# Reading the interface between a minibinder and a bacterial effector-binding domain

Target sequence: MPDPTVQSPAFLTHKTVHSAVVRGIDVPVEDMIRFLDAAFSALRAASDAAAIAVDGSGFTVYHTELEGNIRVDAGYPLIAQLDGPIEFNGVTIEPGELEGGDLARAVFVGPYSELRGAWLEFLEGLEAQGKTPAMPYVEVYRALPSPVADPSALRTDLFAYV

Starting minibinder sequence: SSNIYEVYAEPTGYDEEKDLIYYEVTIKDENGKEKTYDITLDTNSIFFDAYAADGDVIIFARVIDDNLYIYDVEPAR

The two are predicted to dock like this:
Amino acid sequence: MPDPTVQSPAFLTHKTVHSAVVRGIDVPVEDMIRFLDAAFSALRAASDAAAIAVDGSGFTVYHTELEGNIRVDAGYPLIAQLDGPIEFNGVTIEPGELEGGDLARAVFVGPYSELRGAWLEFLEGLEAQGKTPAMPYVEVYRALPSPVADPSALRTDLFAYV
Amino acid sequence: SSNIYEVYAEPTGYDEEKDLIYYEVTIKDENGKEKTYDITLDTNSIFFDAYAADGDVIIFARVIDDNLYIYDVEPAR
């Protein structure tokens, strides 16, 4: 099924932002979803308790290919830098930064189960334009105007450094 | 426990030198009480739809202890 929201990447330069992150080091790829669910649950709990001051949508950073054991972070951008690590629901939330730089962006609308295909199409398109996309890859989970009952309406923005 | 509010807003001003856009939102809580918040957005942010937001927006936010925490901003159309 074609996804018209991935057809034409945009290019932008973004500033370094402070973040609250849960770092996944040596996570078996088969455990990635469980890791991310626990991480975002803790981040949302910290936000609900005003322990972090979120300033935008949640994001995932992929530092490695998704095979074997992976390195993946879950995070939120912050208004102000976190002073040090905090604990929520048995999860360590750390100060982090999403490093500024030149990015390519694709907008994907659809269920999370189709994200791998969207990434492949995005990266292949960039390579066809002579770009050399580099890790880390960043997913930003955009909110919708209403509660999402239909996974086909989810919006995820994909970013690669170029 | 915390709800995400979905609030329409029109720009109240711009600072073109700093790439900022200003909004004012009024949120009505579960008891019917209203509070108005001033919002400043960086039009270059990757965490908001600022690359498309040159006008009216939908702001997705939570209110915790009378503080507004913005999770996303989308163009109203």

The target is a bacterial transcription activator effector binding domain-containing protein from Microbacteriaceae. Its site includes a hydrophobic patch around Phe59, Pro77, Leu98 and Val140, the basic residues Lys15, Arg142 and Arg155, and a helix-to-loop stretch from Ser47 to Ser57. The 77-residue binder meets it mainly through the loop after strand 4 and through strands 5 and 6.

All structures and binding effects described here are predicted by computation, and none is measured. Each mutant is compared with the parent sequence, meaning the best design up to that point.

## The central loop and strands 5 and 6

Q: The binder's loop residue Asp49 forms a salt bridge with target Arg155. What does D49K do?

A: The modelled interaction gets weaker. The mutant has no reliable placement, so its contacts are unknown, but lysine probably turns an attraction to arginine into a repulsion.

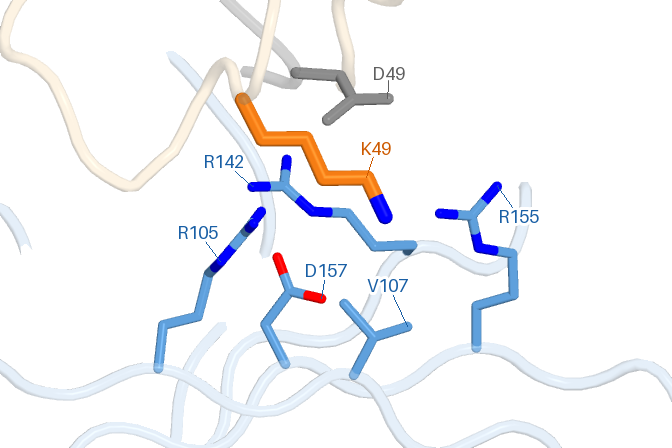
D49K is shown with target Arg142, Arg155 and Asp157, with the old side chain gray, the new one orange and target residues blue. Dashes in these pictures mark polar contacts in a single prediction; only those that persist from model to model count as bonds in the text.

Q: In the same binder loop, Phe47 rests against target Val17, Phe59, Pro77, Leu98 and Val140. How does F47W fare?

A: Predicted binding weakens, and the bound arrangement is uncertain. Tryptophan is also aromatic, but its larger ring system may fit this patch poorly.

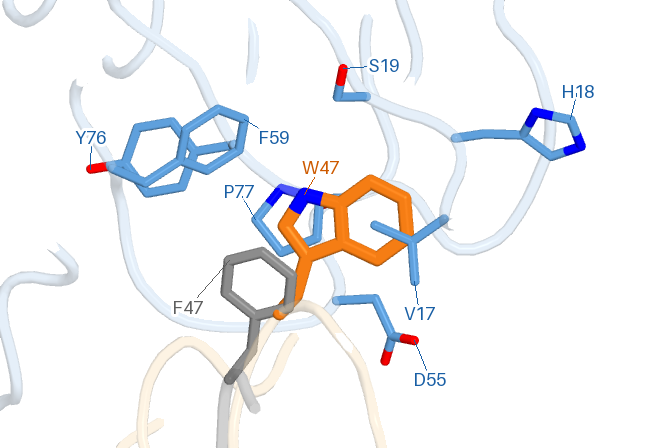
F47W is laid onto the parent's pose near target Val17, Phe59 and Pro77.

Q: D49L puts an uncharged side chain in place of the aspartate that pairs with target Arg155. What follows?

A: The result is a weaker modelled interaction, with no dependable pose. Since leucine brings no positive charge, losing the salt bridge may be costly in itself.

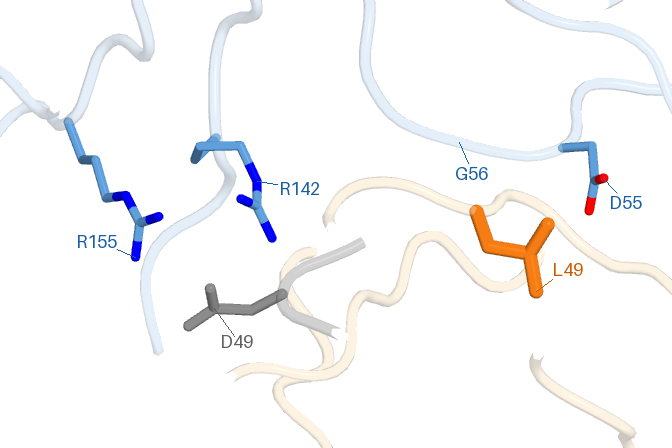
D49L is overlaid on the parent's pose beside target Arg142 and Arg155.

Q: On binder strand 5, Phe60 touches target Leu144 and Pro145, and Ile64 touches target Ala50. On strand 6, Tyr71 contacts target Val54, hydrogen-bonds to Ser47 and pairs its backbone with Ser57. What comes of F60Y+I64V+Y71F?

A: The computed interaction weakens, and the new contacts cannot be trusted. Removing the Tyr71 hydroxyl or shortening Ile64 could matter, but the substitutions cannot be separated here.

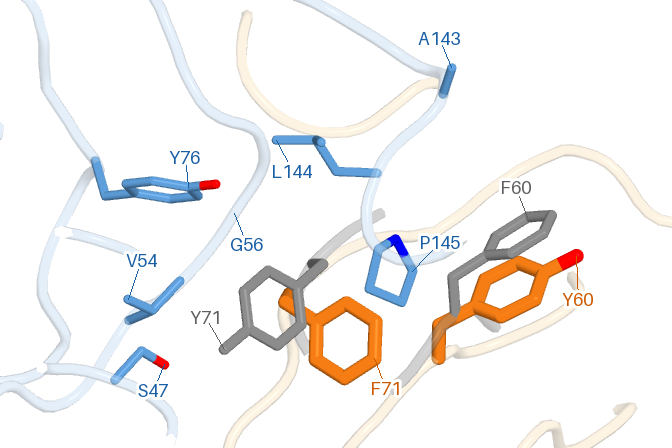
Y71F and F60Y appear with target Ser47, Val54, Leu144 and Pro145.

Q: Binder Phe47 occupies the hydrophobic patch, Asp49 pairs with target Arg155, and Ile70 shares a backbone hydrogen bond with target Gly56. What is the effect of F47R+D49P+I70G?

A: Binding is predicted to weaken, so the starting design remains the parent sequence. No clear pose emerges. A charge in the patch, a lost salt bridge and a more flexible strand are all possible causes.

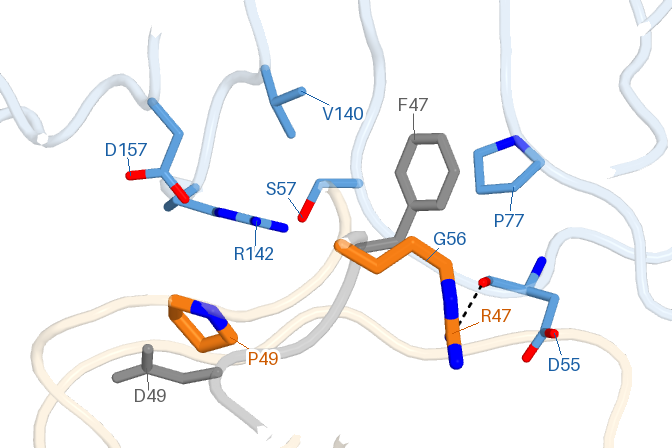
F47R and D49P are drawn with target Pro77, Val140 and Arg142.

Q: Tyr69, on binder strand 6, lies against target Ala53. What happens with Y69Q?

A: The modelled interaction gets stronger, and Y69Q is carried forward. Gln69 keeps the contact with target Ala53 and adds hydrogen bonds to target Ser47 and the Ile52 backbone. Its flexible amide seems to reach polar groups that the ring does not. Elsewhere, binder Ile46 gains target Leu98, and binder Asp49 gains a salt bridge to target Arg142 while also nearing the like-charged Asp157.

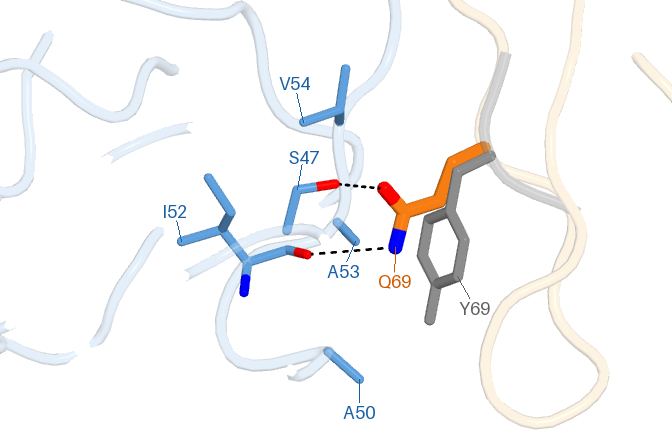
Y69Q is shown beside target Ser47, Ile52 and Ala53.

Q: The binder's loop residue Phe48 leans on target Asp55 and Gly56. How does F48Y compare?

A: Predicted binding is about the same, and the parent sequence keeps Phe48. Tyrosine only grazes target Asp55, Gly56 and Arg142, while other packing contacts come and go. The added hydroxyl appears to find no useful partner.

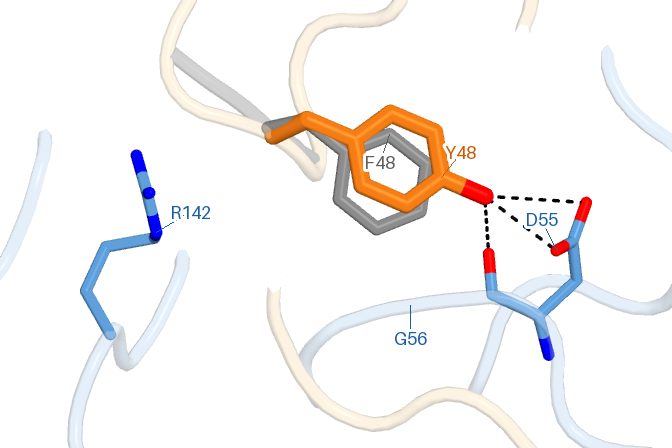
F48Y appears near target Asp55, Gly56 and Arg142.

## Around target Lys15 and across the central contacts

Q: Binder Lys18, in a loop, hydrogen-bonds through its backbone to target Lys15. Binder Phe60 now lacks a steady contact, and loop residue Asp65 brushes target Ala50. What does K18E+F60Y+D65K do?

A: It strengthens the modelled interaction, and all three substitutions join the parent sequence. Glu18 keeps the backbone bond and adds a salt bridge to target Lys15, Lys65 settles against target Ala50, and Tyr60 has no steady partner. Binder Gln69 gains a bond to the target Ser47 backbone, while binder Ile46 loses target Leu98 and binder Val73 loses target Arg142. Reversing the charge beside Lys15 is a plausible explanation, though no mutant isolates it.

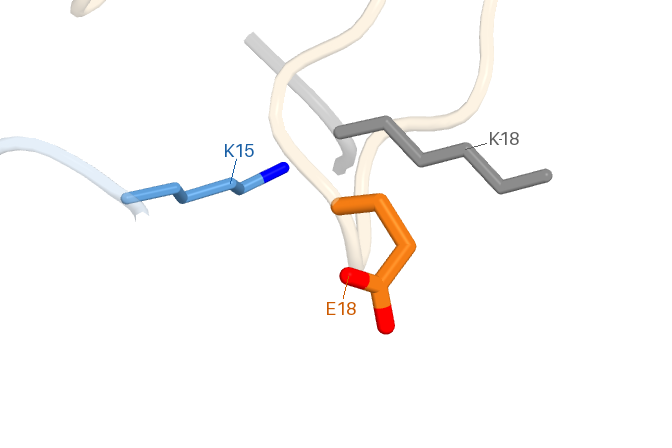
K18E is shown with target Lys15.

Q: The binder's loop residue Asn44 skims target Leu12, Thr13 and His14. What is expected of N44S?

A: The computed interaction is essentially unchanged, and Asn44 stays. Serine skims the same residues plus target Lys15, suggesting that neither side chain contributes much.

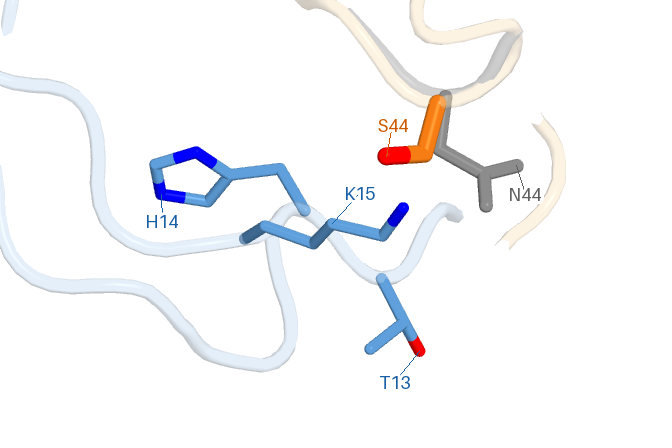
N44S is drawn beside target Thr13, His14 and Lys15.

Q: Binder Asp49 pairs with target Arg142 and Arg155, binder Arg62 brushes target Asp48, and binder Tyr71 engages target Ser47 and Val54. How does D49E+R62H+Y71T fare?

A: The modelled interaction gets much weaker. Glu49 preserves the salt bridges, but His62 has no lasting contact and Thr71 only grazes target Gly56, Ser57 and Ala143. Binder Ile70 also loses a backbone bond to target Val54. Losing the tyrosine may loosen strand 6, although the other substitutions could share the blame.

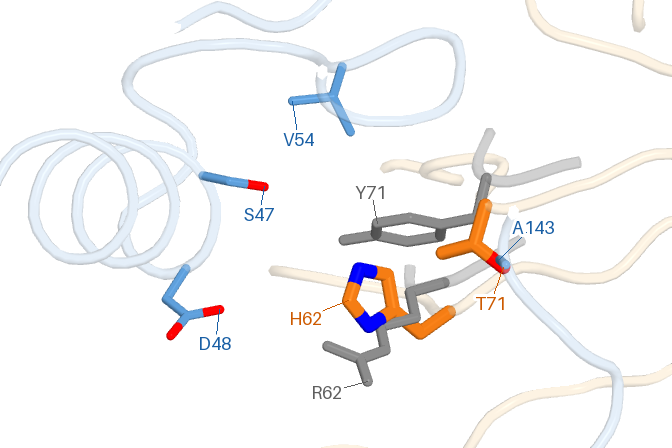
Y71T and R62H appear with target Ser47, Asp48, Val54 and Ala143.

Q: Binder Glu18 pairs with target Lys15, Phe47 sits in the hydrophobic patch, and Gln69 hydrogen-bonds to target Ser47, Ile52 and Val54. What follows from E18S+F47M+Q69I?

A: Predicted binding falls sharply, with no trustworthy pose. The mutant gives up a charge, an aromatic ring and a hydrogen-bonding amide together, and any of these losses might contribute.

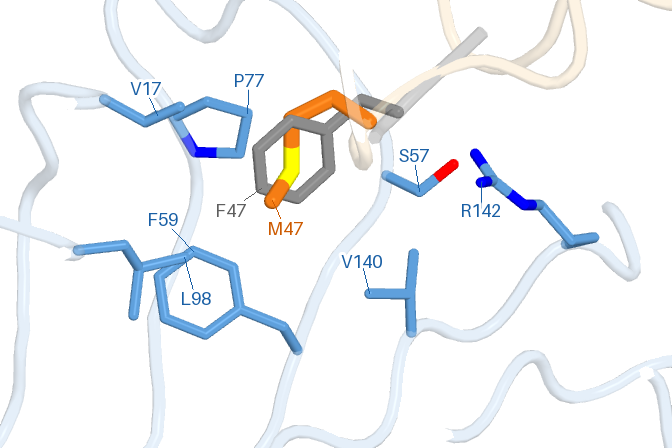
F47M is shown among target Val17, Phe59, Pro77, Leu98 and Val140.

Q: Leu20, on binder strand 3, makes only glancing contact with target Lys15. What does L20E do?

A: The modelled interaction weakens. Glu20 remains at the fringe of target Lys15 and forms no salt bridge. Binder Tyr51 gains a hydrogen bond to target Arg105, and binder Lys65 gains one to the target Ala49 backbone, so the contacts do not explain the decline.

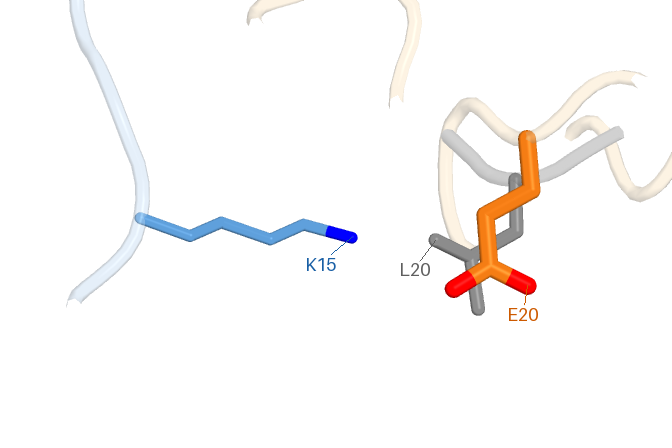
L20E is drawn with target Lys15.

Q: The binder's loop residue Ile46 touches target His14 and Phe159, next to Phe47 in the patch, while Gln69 bonds to target Ser47 and nearby backbone. What comes of I46L+F47P+Q69N?

A: A far weaker interaction is predicted, and its geometry is unresolved. Proline removes the aromatic ring and may distort the loop, while asparagine may be too short to make glutamine's bonds.

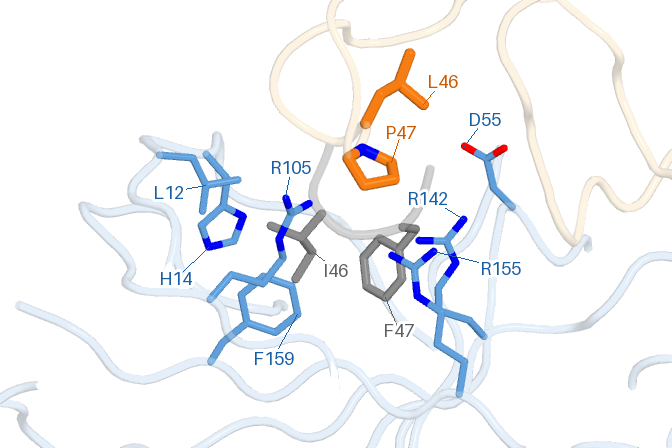
F47P and I46L are laid onto the parent's pose near target His14, Asp55 and Phe159.

Q: I46L+F47Q+Y71N changes the binder residues facing target His14 and Phe159, the hydrophobic patch, and target Ser47 and Val54, respectively. What is the outcome?

A: Computed binding is much weaker, and the binder cannot be placed with confidence. Polar amides probably replace the packing of the aromatic rings poorly. The separate effect of I46L is unknown.

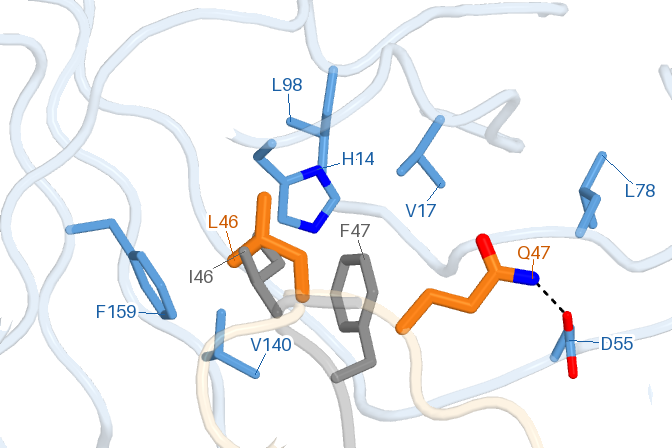
F47Q and I46L appear with target His14, Leu98, Val140 and Phe159.

Q: E18W+F47I+Y71S alters the binder's contacts with target Lys15, the patch, and target Ser47 and Val54. How does it compare?

A: The modelled interaction weakens greatly, leaving no reliable contacts to inspect. Isoleucine is hydrophobic but may not fit like a flat ring, and the side chains that bond to target Lys15 and Ser47 are gone too.

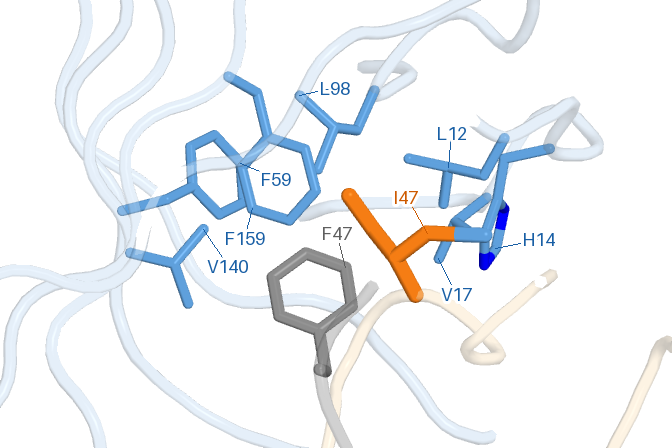
F47I is shown with target Val17, Phe59, Leu98 and Val140.

Q: Binder Ile46 and Phe47 cover target His14, Phe159 and the patch, while binder Asp49 pairs with target Arg142 and Arg155. What happens with I46D+F47W+D49S?

A: Expected binding is far weaker, and no convincing pose is found. F47W is already unfavorable alone in the starting design. Putting a charge at a packing position and removing the acid beside the arginines probably adds to the cost.

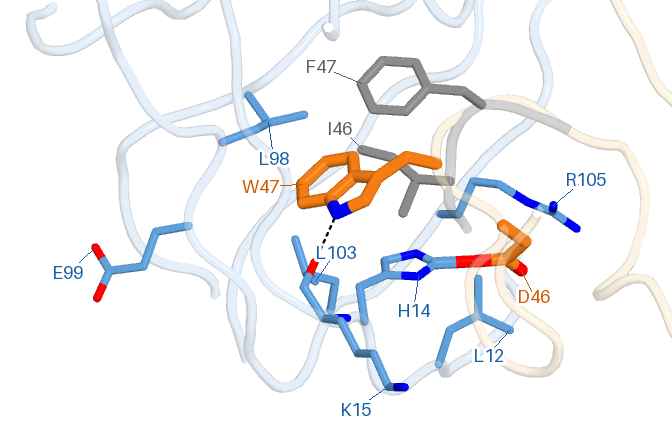
F47W and I46D are drawn near target Leu12, His14, Leu98 and Leu103.

## Strand 6 and the central loop

Q: Asn67, on binder strand 6, lightly contacts target Ala50. What does N67V do?

A: The modelled interaction gets much stronger, and N67V enters the parent sequence. Val67 nestles against target Ala50 and Ala53, binder Leu68 gains target Ile79, and binder Gln69 gains packing with target Val54. Binder Asp42 loses its packing against target Lys15, and Gln69 its bond to the target Ser47 backbone. Valine is nonpolar and favors strands, so it may both suit the alanines and steady this segment.

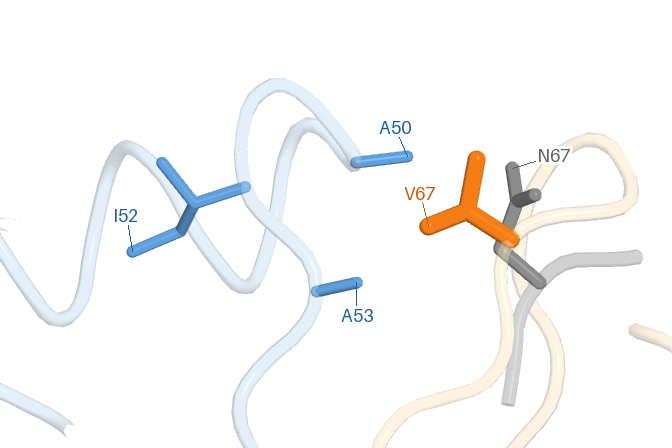
N67V appears beside target Ala50, Ile52 and Ala53.

Q: Binder Asp49 still forms salt bridges with target Arg142 and Arg155. How does D49M fare?

A: Predicted binding weakens. Methionine lies along target Arg155 without the salt bridges, and binder Gln69 loses its packing with target Val54. Together with D49K and D49L, this suggests that the negative charge matters here.

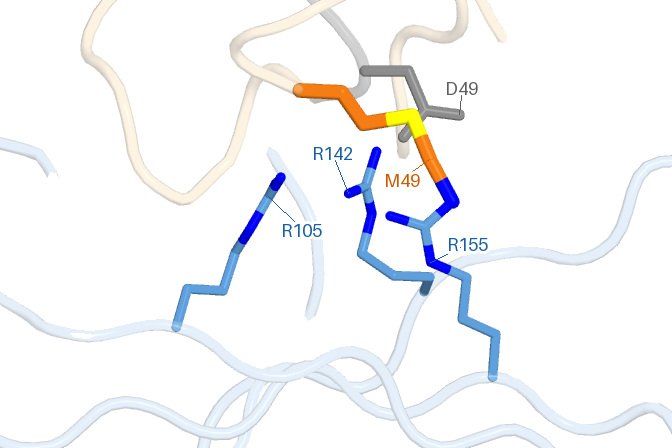
D49M is shown with target Arg105, Arg142 and Arg155.

Q: Binder Phe47 occupies the patch, and Gln69 bonds to target Ser47, Ile52 and Val54. Binder Ile70 touches target Ile79 and pairs its backbone with target Val54 and Gly56. What follows from F47V+Q69M+I70N?

A: The computed interaction becomes far weaker, and the parent sequence stands. The pose is uncertain, but valine may underfill the patch, methionine lacks glutamine's amide, and asparagine probably suits target Ile79 less well.

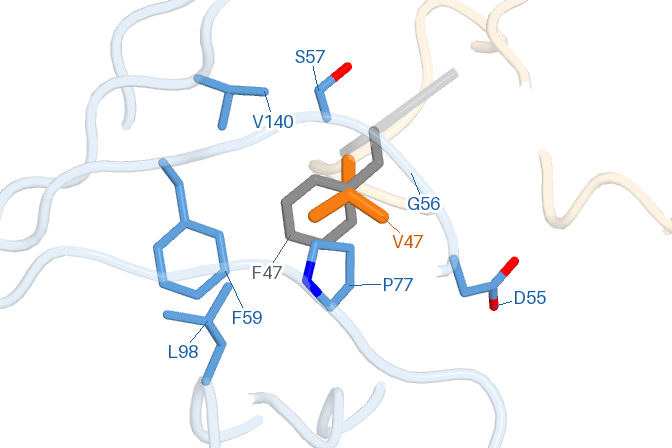
F47V is drawn among target Phe59, Pro77, Leu98 and Val140.

## The whole interface

The best design carries K18E+F60Y+D65K+N67V+Y69Q. Its modelled interaction is much stronger than that of the starting design, and its interface is predicted with confidence.

Final sequence: SSNIYEVYAEPTGYDEEEDLIYYEVTIKDENGKEKTYDITLDTNSIFFDAYAADGDVIIYARVIKDVLQIYDVEPAR

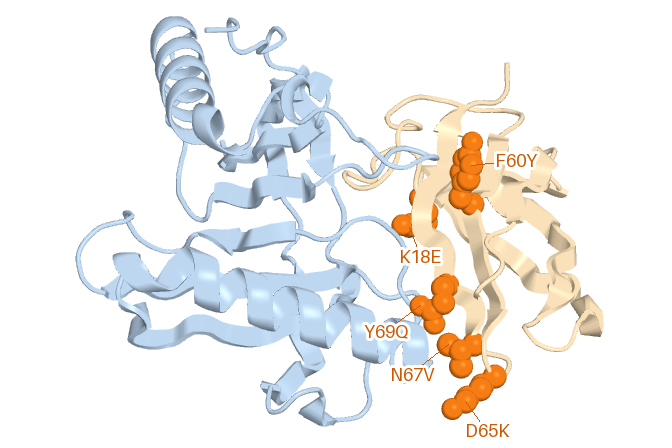
The final complex shows the target in pale blue and the binder in pale orange, with side chains that differ from the start as orange spheres.

In the binder's central loop, the predictions favor phenylalanine at 47 for the hydrophobic patch and aspartate at 49 for target Arg142 and Arg155. Binder Ile46 adds nonpolar packing, and position 48 accepts either phenylalanine or tyrosine.

On strand 6, they favor a small hydrophobic valine at 67 against target Ala50 and Ala53, and glutamine at 69 to bond with target Ser47 and nearby backbone. Single substitutions support both choices. Binder Ile70 supplies backbone pairing, while the support for tyrosine at 71, and for glutamate at loop position 18 opposite target Lys15, comes only from combined substitutions.

The predictions disfavor positive or nonpolar side chains at binder position 49, tryptophan at 47 and glutamate at 20. Every other replacement tried for Phe47 or Tyr71 also accompanies weaker modelled binding, though always alongside other changes, so keeping both rings is the cautious choice.